# Shaping a nanobody to a Listeria metal-associated domain

A phenylalanine on one of the target's helices is the landmark of this binding site, with a run of glutamates just before it and a short strand just after. The target is a heavy metal-associated domain-containing protein from Listeria monocytogenes, and the binder is a 121-residue nanobody.

Target sequence: MAEKTVYRVDGLSCTNCAGKFEKNVKQLPGVTSATVNFGASRISVEGQTTIEELEEAGAFENLIIRDDQEND

Starting nanobody: QVQLVESGGRLVQTGGSLRLSCAASGDTSNVYTMGWFRQAPGKEREFVAAISVKGGNTYYADSVAGRFTISRDNAKNTVALQMNSLKPEDTAIYYCAARARLTRRRRETYWGQGTQVTVSS

Backbone model:
Amino acid sequence: MAEKTVYRVDGLSCTNCAGKFEKNVKQLPGVTSATVNFGASRISVEGQTTIEELEEAGAFENLIIRDDQEND
Amino acid sequence: QVQLVESGGRLVQTGGSLRLSCAASGDTSNVYTMGWFRQAPGKEREFVAAISVKGGNTYYADSVAGRFTISRDNAKNTVALQMNSLKPEDTAIYYCAARARLTRRRRETYWGQGTQVTVSS
């Protein structure tokens, strides 16, 4: 299985916005799968990506991507 | 500030092709993604396509995937949208957008004035 990594997603304001972000992340060349958990403000990504690439994918949804291990 | 100027919108027949262009000027050093949105009469503005500045990754809405191609000329700070197999439902004002990272937590979106695309049956 490809490596699974969880990221925190700040700025998720609606489920439609979450769906748009998820769809864009799935288009990244290194990503084999992606699932947004709207209620937890997280995205789970299988494959290879970076926070920079994820922020680019969510740029127009006003999202900021952080490592899941970041303290609030 | 970033200024965006779209060009290329016009009337075309169903099945036709059209190329839109967007020139970015001003302080573009912090722009990290550029893209196209569109708004048809009576509808909300919707995402069409985006391209990342650094890596060149592209993103498309389902409604245009396979028909539209976004590209960027890094030397000129221009973004183009090649639109093929046009349908009447593609009729809209097309807006160029640029997303900039001003600080770690401050991001801004700049919008052009729009260019009208009309696809006749």

All structures and changes in binding described here are a computer model's predictions, not experimental observations. Residues are numbered sequentially along each chain, without an antibody numbering scheme.

The phenylalanine is target F60, initially surrounded by binder T33, F37, A50, A97, R99 and T109. Every replacement is made in the binder, and each variant is built on and compared with the current lead, the best design so far.

## CDR3 and the target's helices

What does R107F in CDR3 do to the starting design?

Prediction: Binding is reduced. Binder R107 forms a salt bridge with target E55, whereas phenylalanine packs against target I64 on the strand. Binder D62 also stops packing against target K23. In this setting, the new nonpolar contact apparently does not repay the lost charge pair.

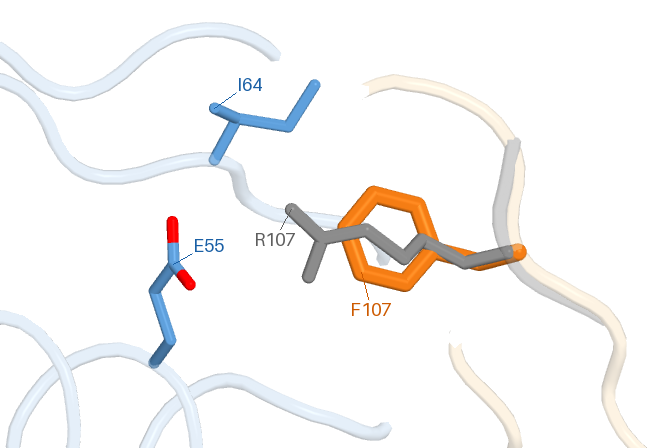
R107F with target E55 and I64, showing the old side chain in gray, the new one in orange and target residues in blue. These views use one predicted model apiece and draw its polar contacts as dashes; a bond that most other predictions lack is treated as absent in the text.

How do Y32F in CDR1 and Y59S in CDR2 fare together?

Prediction: The variant ranks lower. Binder position 32 keeps its contact with target E56 but loses target A59. Binder Y59 lies across target N24, Q27, L28 and A57, while serine only grazes N24. Binder D62 and R99 also lose packing. Removing the broad ring at 59 is a plausible cause, but the two replacements cannot be separated.

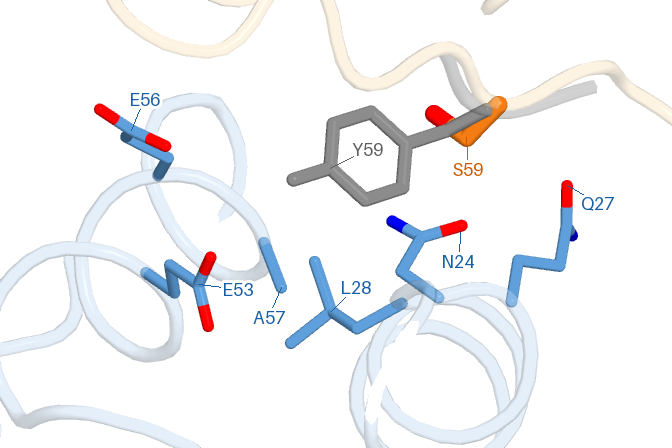
Y59S with target N24, Q27, L28, E53, E56 and A57.

What follows from T58I in CDR2?

Prediction: The design is expected to bind worse. Threonine and isoleucine both make only glancing contact with target Q27, so the contacts do not explain the drop.

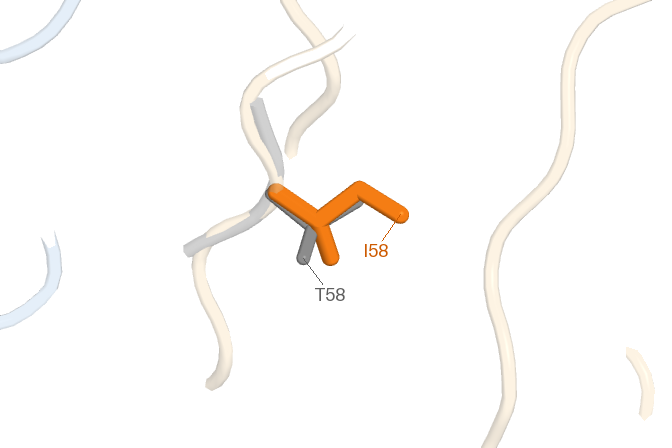
T58I, with no target residue close enough to be drawn.

How does the design respond to A98I in CDR3?

Prediction: It is inferior by the score. Isoleucine, like alanine, hardly reaches target F60. Elsewhere, binder Y32 leaves target A59, binder Y60 loses its backbone hydrogen bond to target Q27, and binder D62 stops packing on target K23. The extra bulk may shift the binder without adding useful contact.

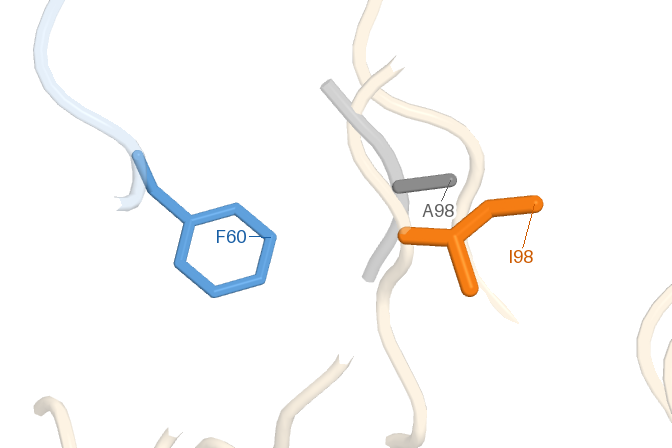
A98I with target F60.

What is the effect of R107L?

Prediction: Binding is greatly reduced. As with phenylalanine, the salt bridge to target E55 gives way to packing on target I64. Leucine's smaller surface may compensate even less, though the contacts alone do not account for so large a drop.

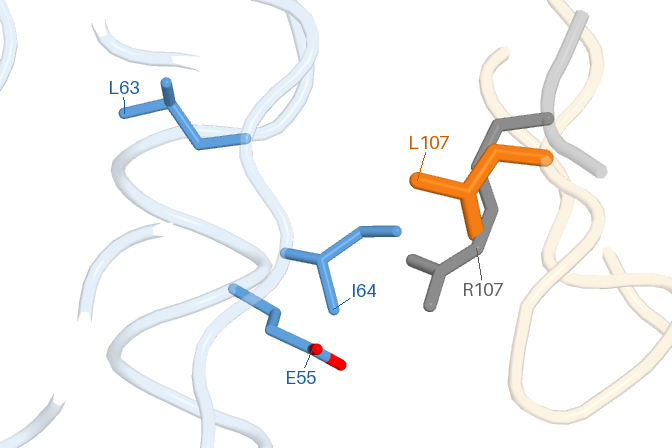
R107L with target E55, L63 and I64.

## Along the acidic helix

Where does K54H in CDR2 leave the design?

Prediction: It ranks lower. Binder K54 makes a salt bridge with target E52, while histidine only brushes target E52 and E56. Being shorter and mostly uncharged at neutral pH, histidine is probably a poorer partner for these glutamates.

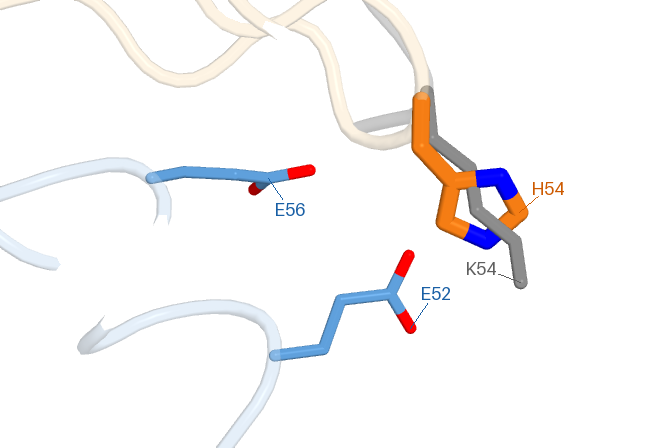
K54H with target E52 and E56.

What happens with T33V in CDR1?

Prediction: Binding is improved, and this variant becomes the current lead. Valine keeps threonine's contacts with target A59 and F60 and adds target E56, although binder A50 loses touch with F60. Exchanging a hydroxyl for a methyl preserves the shape and likely suits this nonpolar patch.

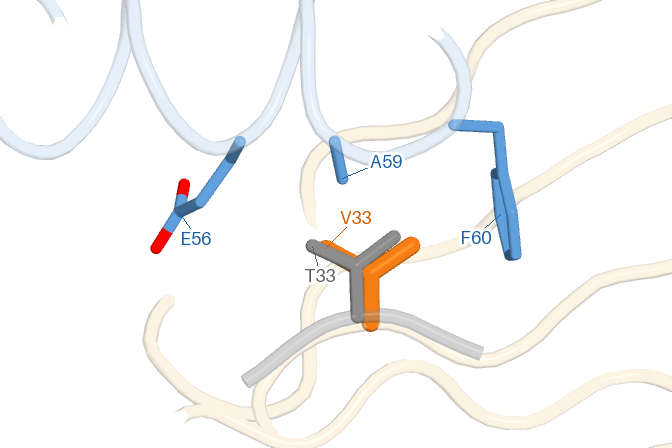
T33V with target E56, A59 and F60.

With V33 in place, what does R107Y do?

Prediction: The variant is inferior by the score. Tyrosine packs against target E55 and hydrogen-bonds to it, and binder Y32 gains contact there too. However, the salt bridge from position 107 is gone. Binder R104, which in the current lead pairs with E55 and hydrogen-bonds to the backbone of target I65, loses both links. The neutral contacts seem an insufficient exchange.

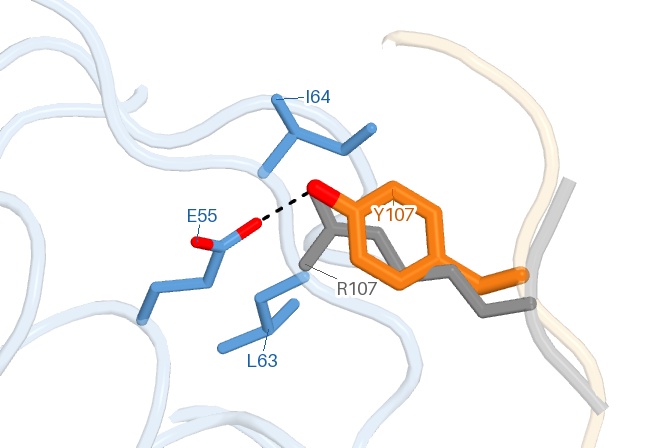
R107Y with target E55, L63 and I64.

## Around target F60

What comes of combining R99V and R107F in CDR3?

Prediction: The pair is expected to bind better, and both replacements enter the current lead. Binder V99 still packs on target A59 and F60, but lacks arginine's hydrogen bonds to the A59 backbone and to target N62. Binder F107 gives up the salt bridge with target E55 and settles against N62 and target I64.

R107F alone ranks lower in the starting design, so context appears to matter. A shorter side chain at 99 may leave room for the ring beside N62. Still, R99V is never tested alone and V33 is now present, so neither replacement can be given the credit.

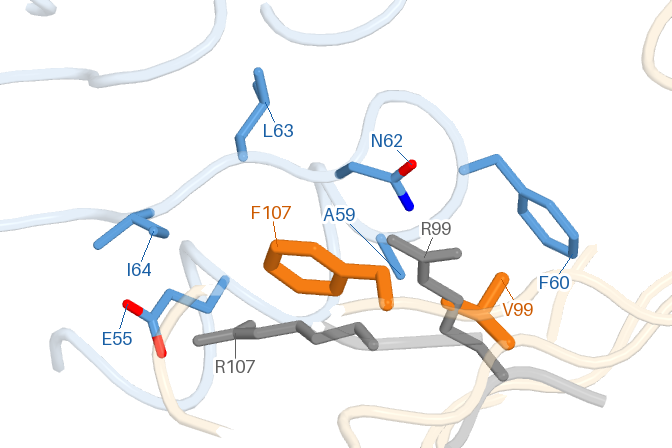
R99V and R107F with target E55, A59, F60, N62, L63 and I64.

How does A97L in CDR3 compare with the current lead?

Prediction: Binding is reduced. Leucine packs on target F60, as alanine does. Binder F47 and A50 gain contact with that ring while binder T109 loses it. This suggests that the larger side chain repositions F60 in a pocket that already fits.

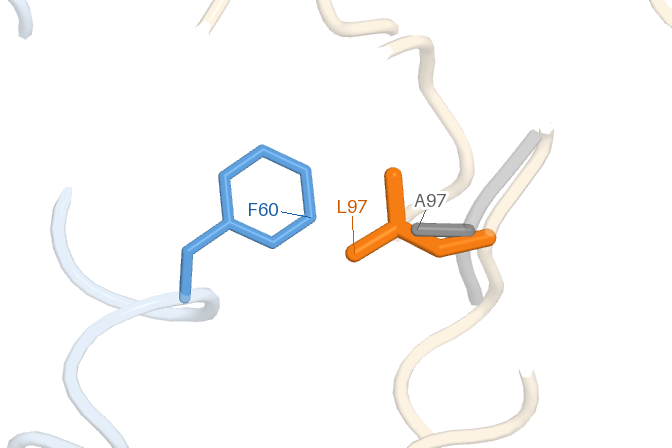
A97L with target F60.

## The flanks of the site

What is the result of Y59F in CDR2?

Prediction: The variant ranks higher and takes over as the current lead. The ring keeps its packing on target N24, L28 and A57 and adds target E56. Binder S52 and N57 both gain hydrogen bonds to E56, while binder R105 loses a salt bridge with target D10. Dropping the hydroxyl may let the ring and its CDR2 neighbors sit more snugly against the helix.

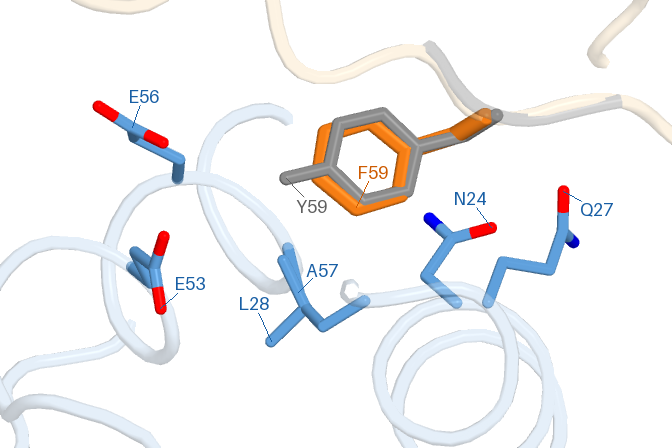
Y59F with target N24, Q27, L28, E53, E56 and A57.

What does F107D change?

Prediction: The design is expected to bind worse. Phenylalanine covers target N62 and I64, but aspartate scarcely reaches N62. Binder R104 loses its links to target E55 and the I65 backbone, though binder A50 regains target F60. A short, negative side chain probably offers too little surface and is unwelcome near E55.

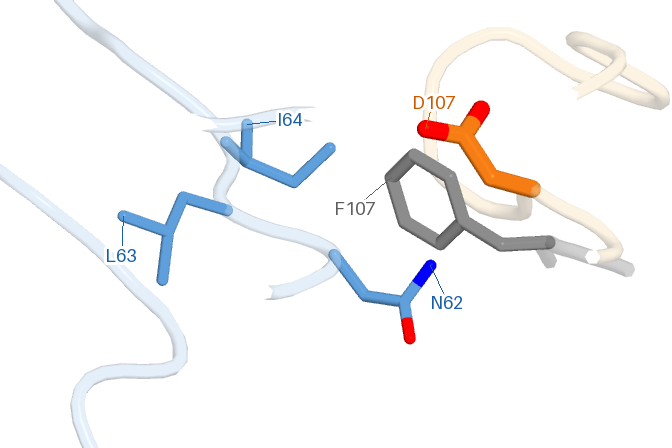
F107D with target N62, L63 and I64.

How does R105Y in CDR3 fare?

Prediction: Binding is essentially unchanged, and the current lead keeps R105. Both side chains pack against target I64, suggesting that this contact does not depend on a positive charge.

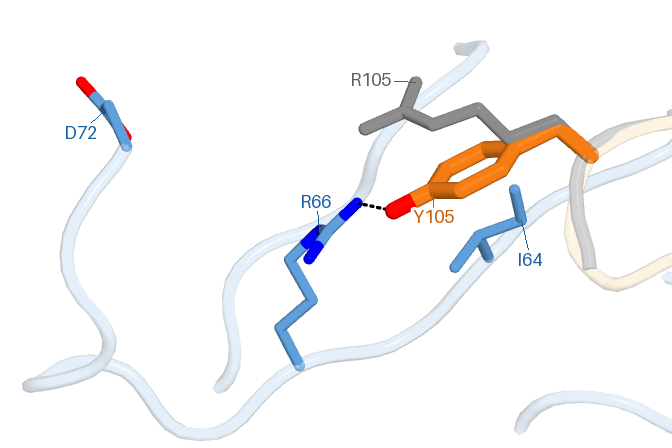
R105Y with target I64, R66 and D72.

What do F59S and F107L do in combination?

Prediction: The variant ranks far lower. Serine abandons the ring's packing on target N24, L28, E56 and A57, merely skimming N24 and Q27. Leucine still contacts target N62 and I64. Binder S52 and N57 lose their hydrogen bonds to E56, and binder R104 loses its bond to the target I65 backbone. The contacts point toward position 59, but both replacements may contribute.

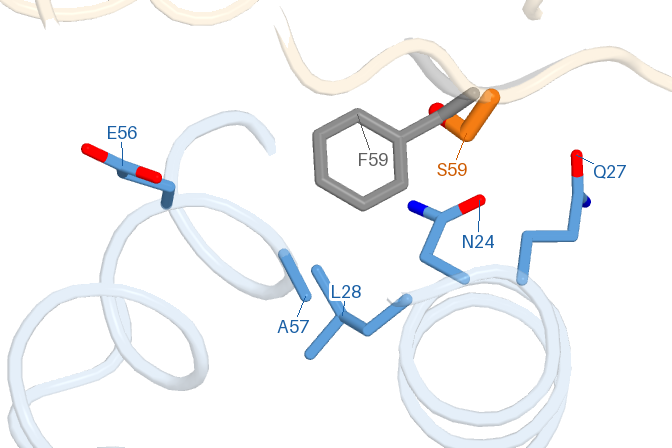
F59S with target N24, Q27, L28, E56 and A57.

## The central pocket and its neighbors

What is the outcome of G35I in CDR1?

Prediction: It is inferior by the score. Glycine is only just within reach of target F60, while isoleucine packs on both F60 and target A59. Binder F47 and D62 gain contacts too. Yet binder V33 loses F60, binder S52 loses its hydrogen bond to target E56, and binder N57 leaves target P29. Filling this space seems to displace better contacts.

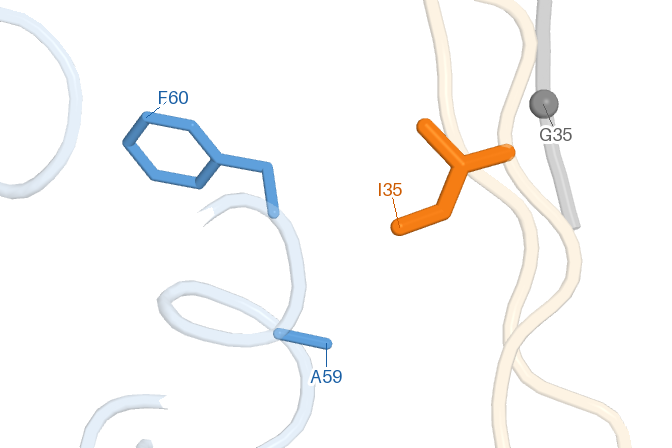
G35I with target A59 and F60.

How does the design respond to F107Y?

Prediction: Binding is reduced. Tyrosine retains the packing on target N62 and I64 and adds a hydrogen bond to the backbone of target L63, while binder A50 regains target F60. These contacts do not explain the decline, though partly burying a hydroxyl may cost more than its bond returns.

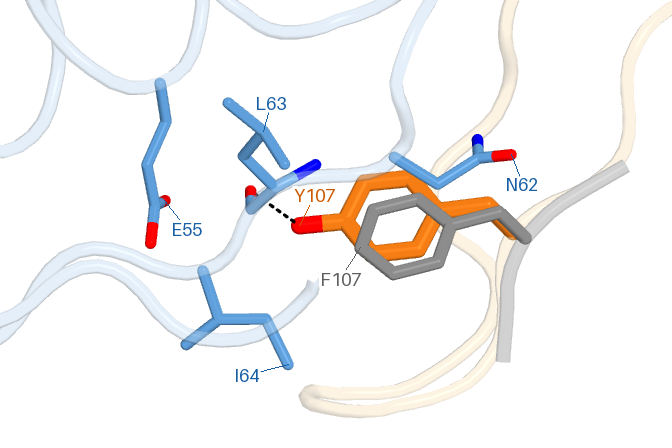
F107Y with target E55, N62, L63 and I64.

What follows from pairing F59Y with A97I?

Prediction: The pair is expected to bind much worse. Tyrosine at 59 trades target E56 for Q27, and the hydrogen bonds from binder S52 and N57 to E56 vanish, although binder R105 regains target D10. Isoleucine at 97 packs on target F60 and, as with leucine, binder F47 and A50 gain that ring while T109 loses it. Undoing Y59F and crowding the pocket may both matter, in unknown shares.

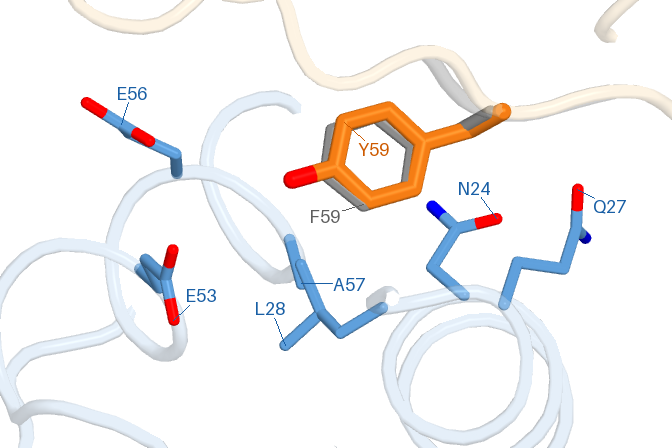
F59Y with target N24, Q27, L28, E53, E56 and A57.

What does V99W in CDR3 do?

Prediction: The variant is far inferior by the score. Tryptophan keeps the packing on target A59 and F60 and hydrogen-bonds to the A59 backbone, as arginine does in the starting design. Despite some gains elsewhere, binder V33 loses F60, binder S52 loses its bond to target E56, and binder K54 stops packing on target E52. The bulky, rigid ring probably pushes the surrounding interface out of place.

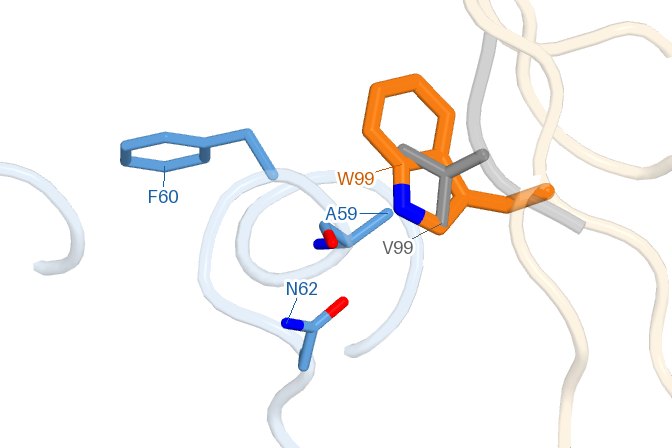
V99W with target A59, F60 and N62.

## What the target wants from a binder

The best design carries T33V, Y59F, R99V and R107F. It ranks far higher than the starting nanobody, and its interface is predicted with confidence.

Final nanobody: QVQLVESGGRLVQTGGSLRLSCAASGDTSNVYVMGWFRQAPGKEREFVAAISVKGGNTFYADSVAGRFTISRDNAKNTVALQMNSLKPEDTAIYYCAAVARLTRRRFETYWGQGTQVTVSS

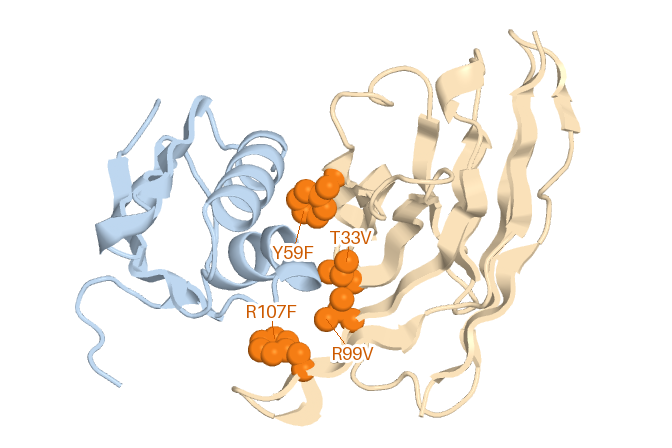
The whole final complex, with the target in pale blue, the binder in pale orange and the side chains that differ from the start as orange spheres.

At the center, the predictions favor a close-fitting, largely nonpolar pocket for target F60, formed by binder V33, F37, A97, V99 and T109. Valine suits 33 and, alongside F107, suits 99. Binder positions 35, 97 and 98 are best left small.

On the flanks, they favor phenylalanine over tyrosine. Binder F59 covers target N24, L28, E56 and A57. Binder F107 covers target N62 and I64, but is favored only in designs that also carry V33 and V99.

Along the acidic helix, the favored design supplies positive charges and hydrogen-bond donors. Binder K54 pairs with target E52, binder R101 and R104 pair with target E55, and binder S52 and N57 bond to target E56. Of these, only K54 is tested by replacement. Binder position 105 accepts arginine or tyrosine.

The predictions argue against adding bulk around target F60, shrinking the ring at binder 59, removing the charge at binder 54, or placing aspartate at binder 107. An extra contact or hydrogen bond is no guarantee of better predicted binding, especially when it comes at the expense of contacts nearby.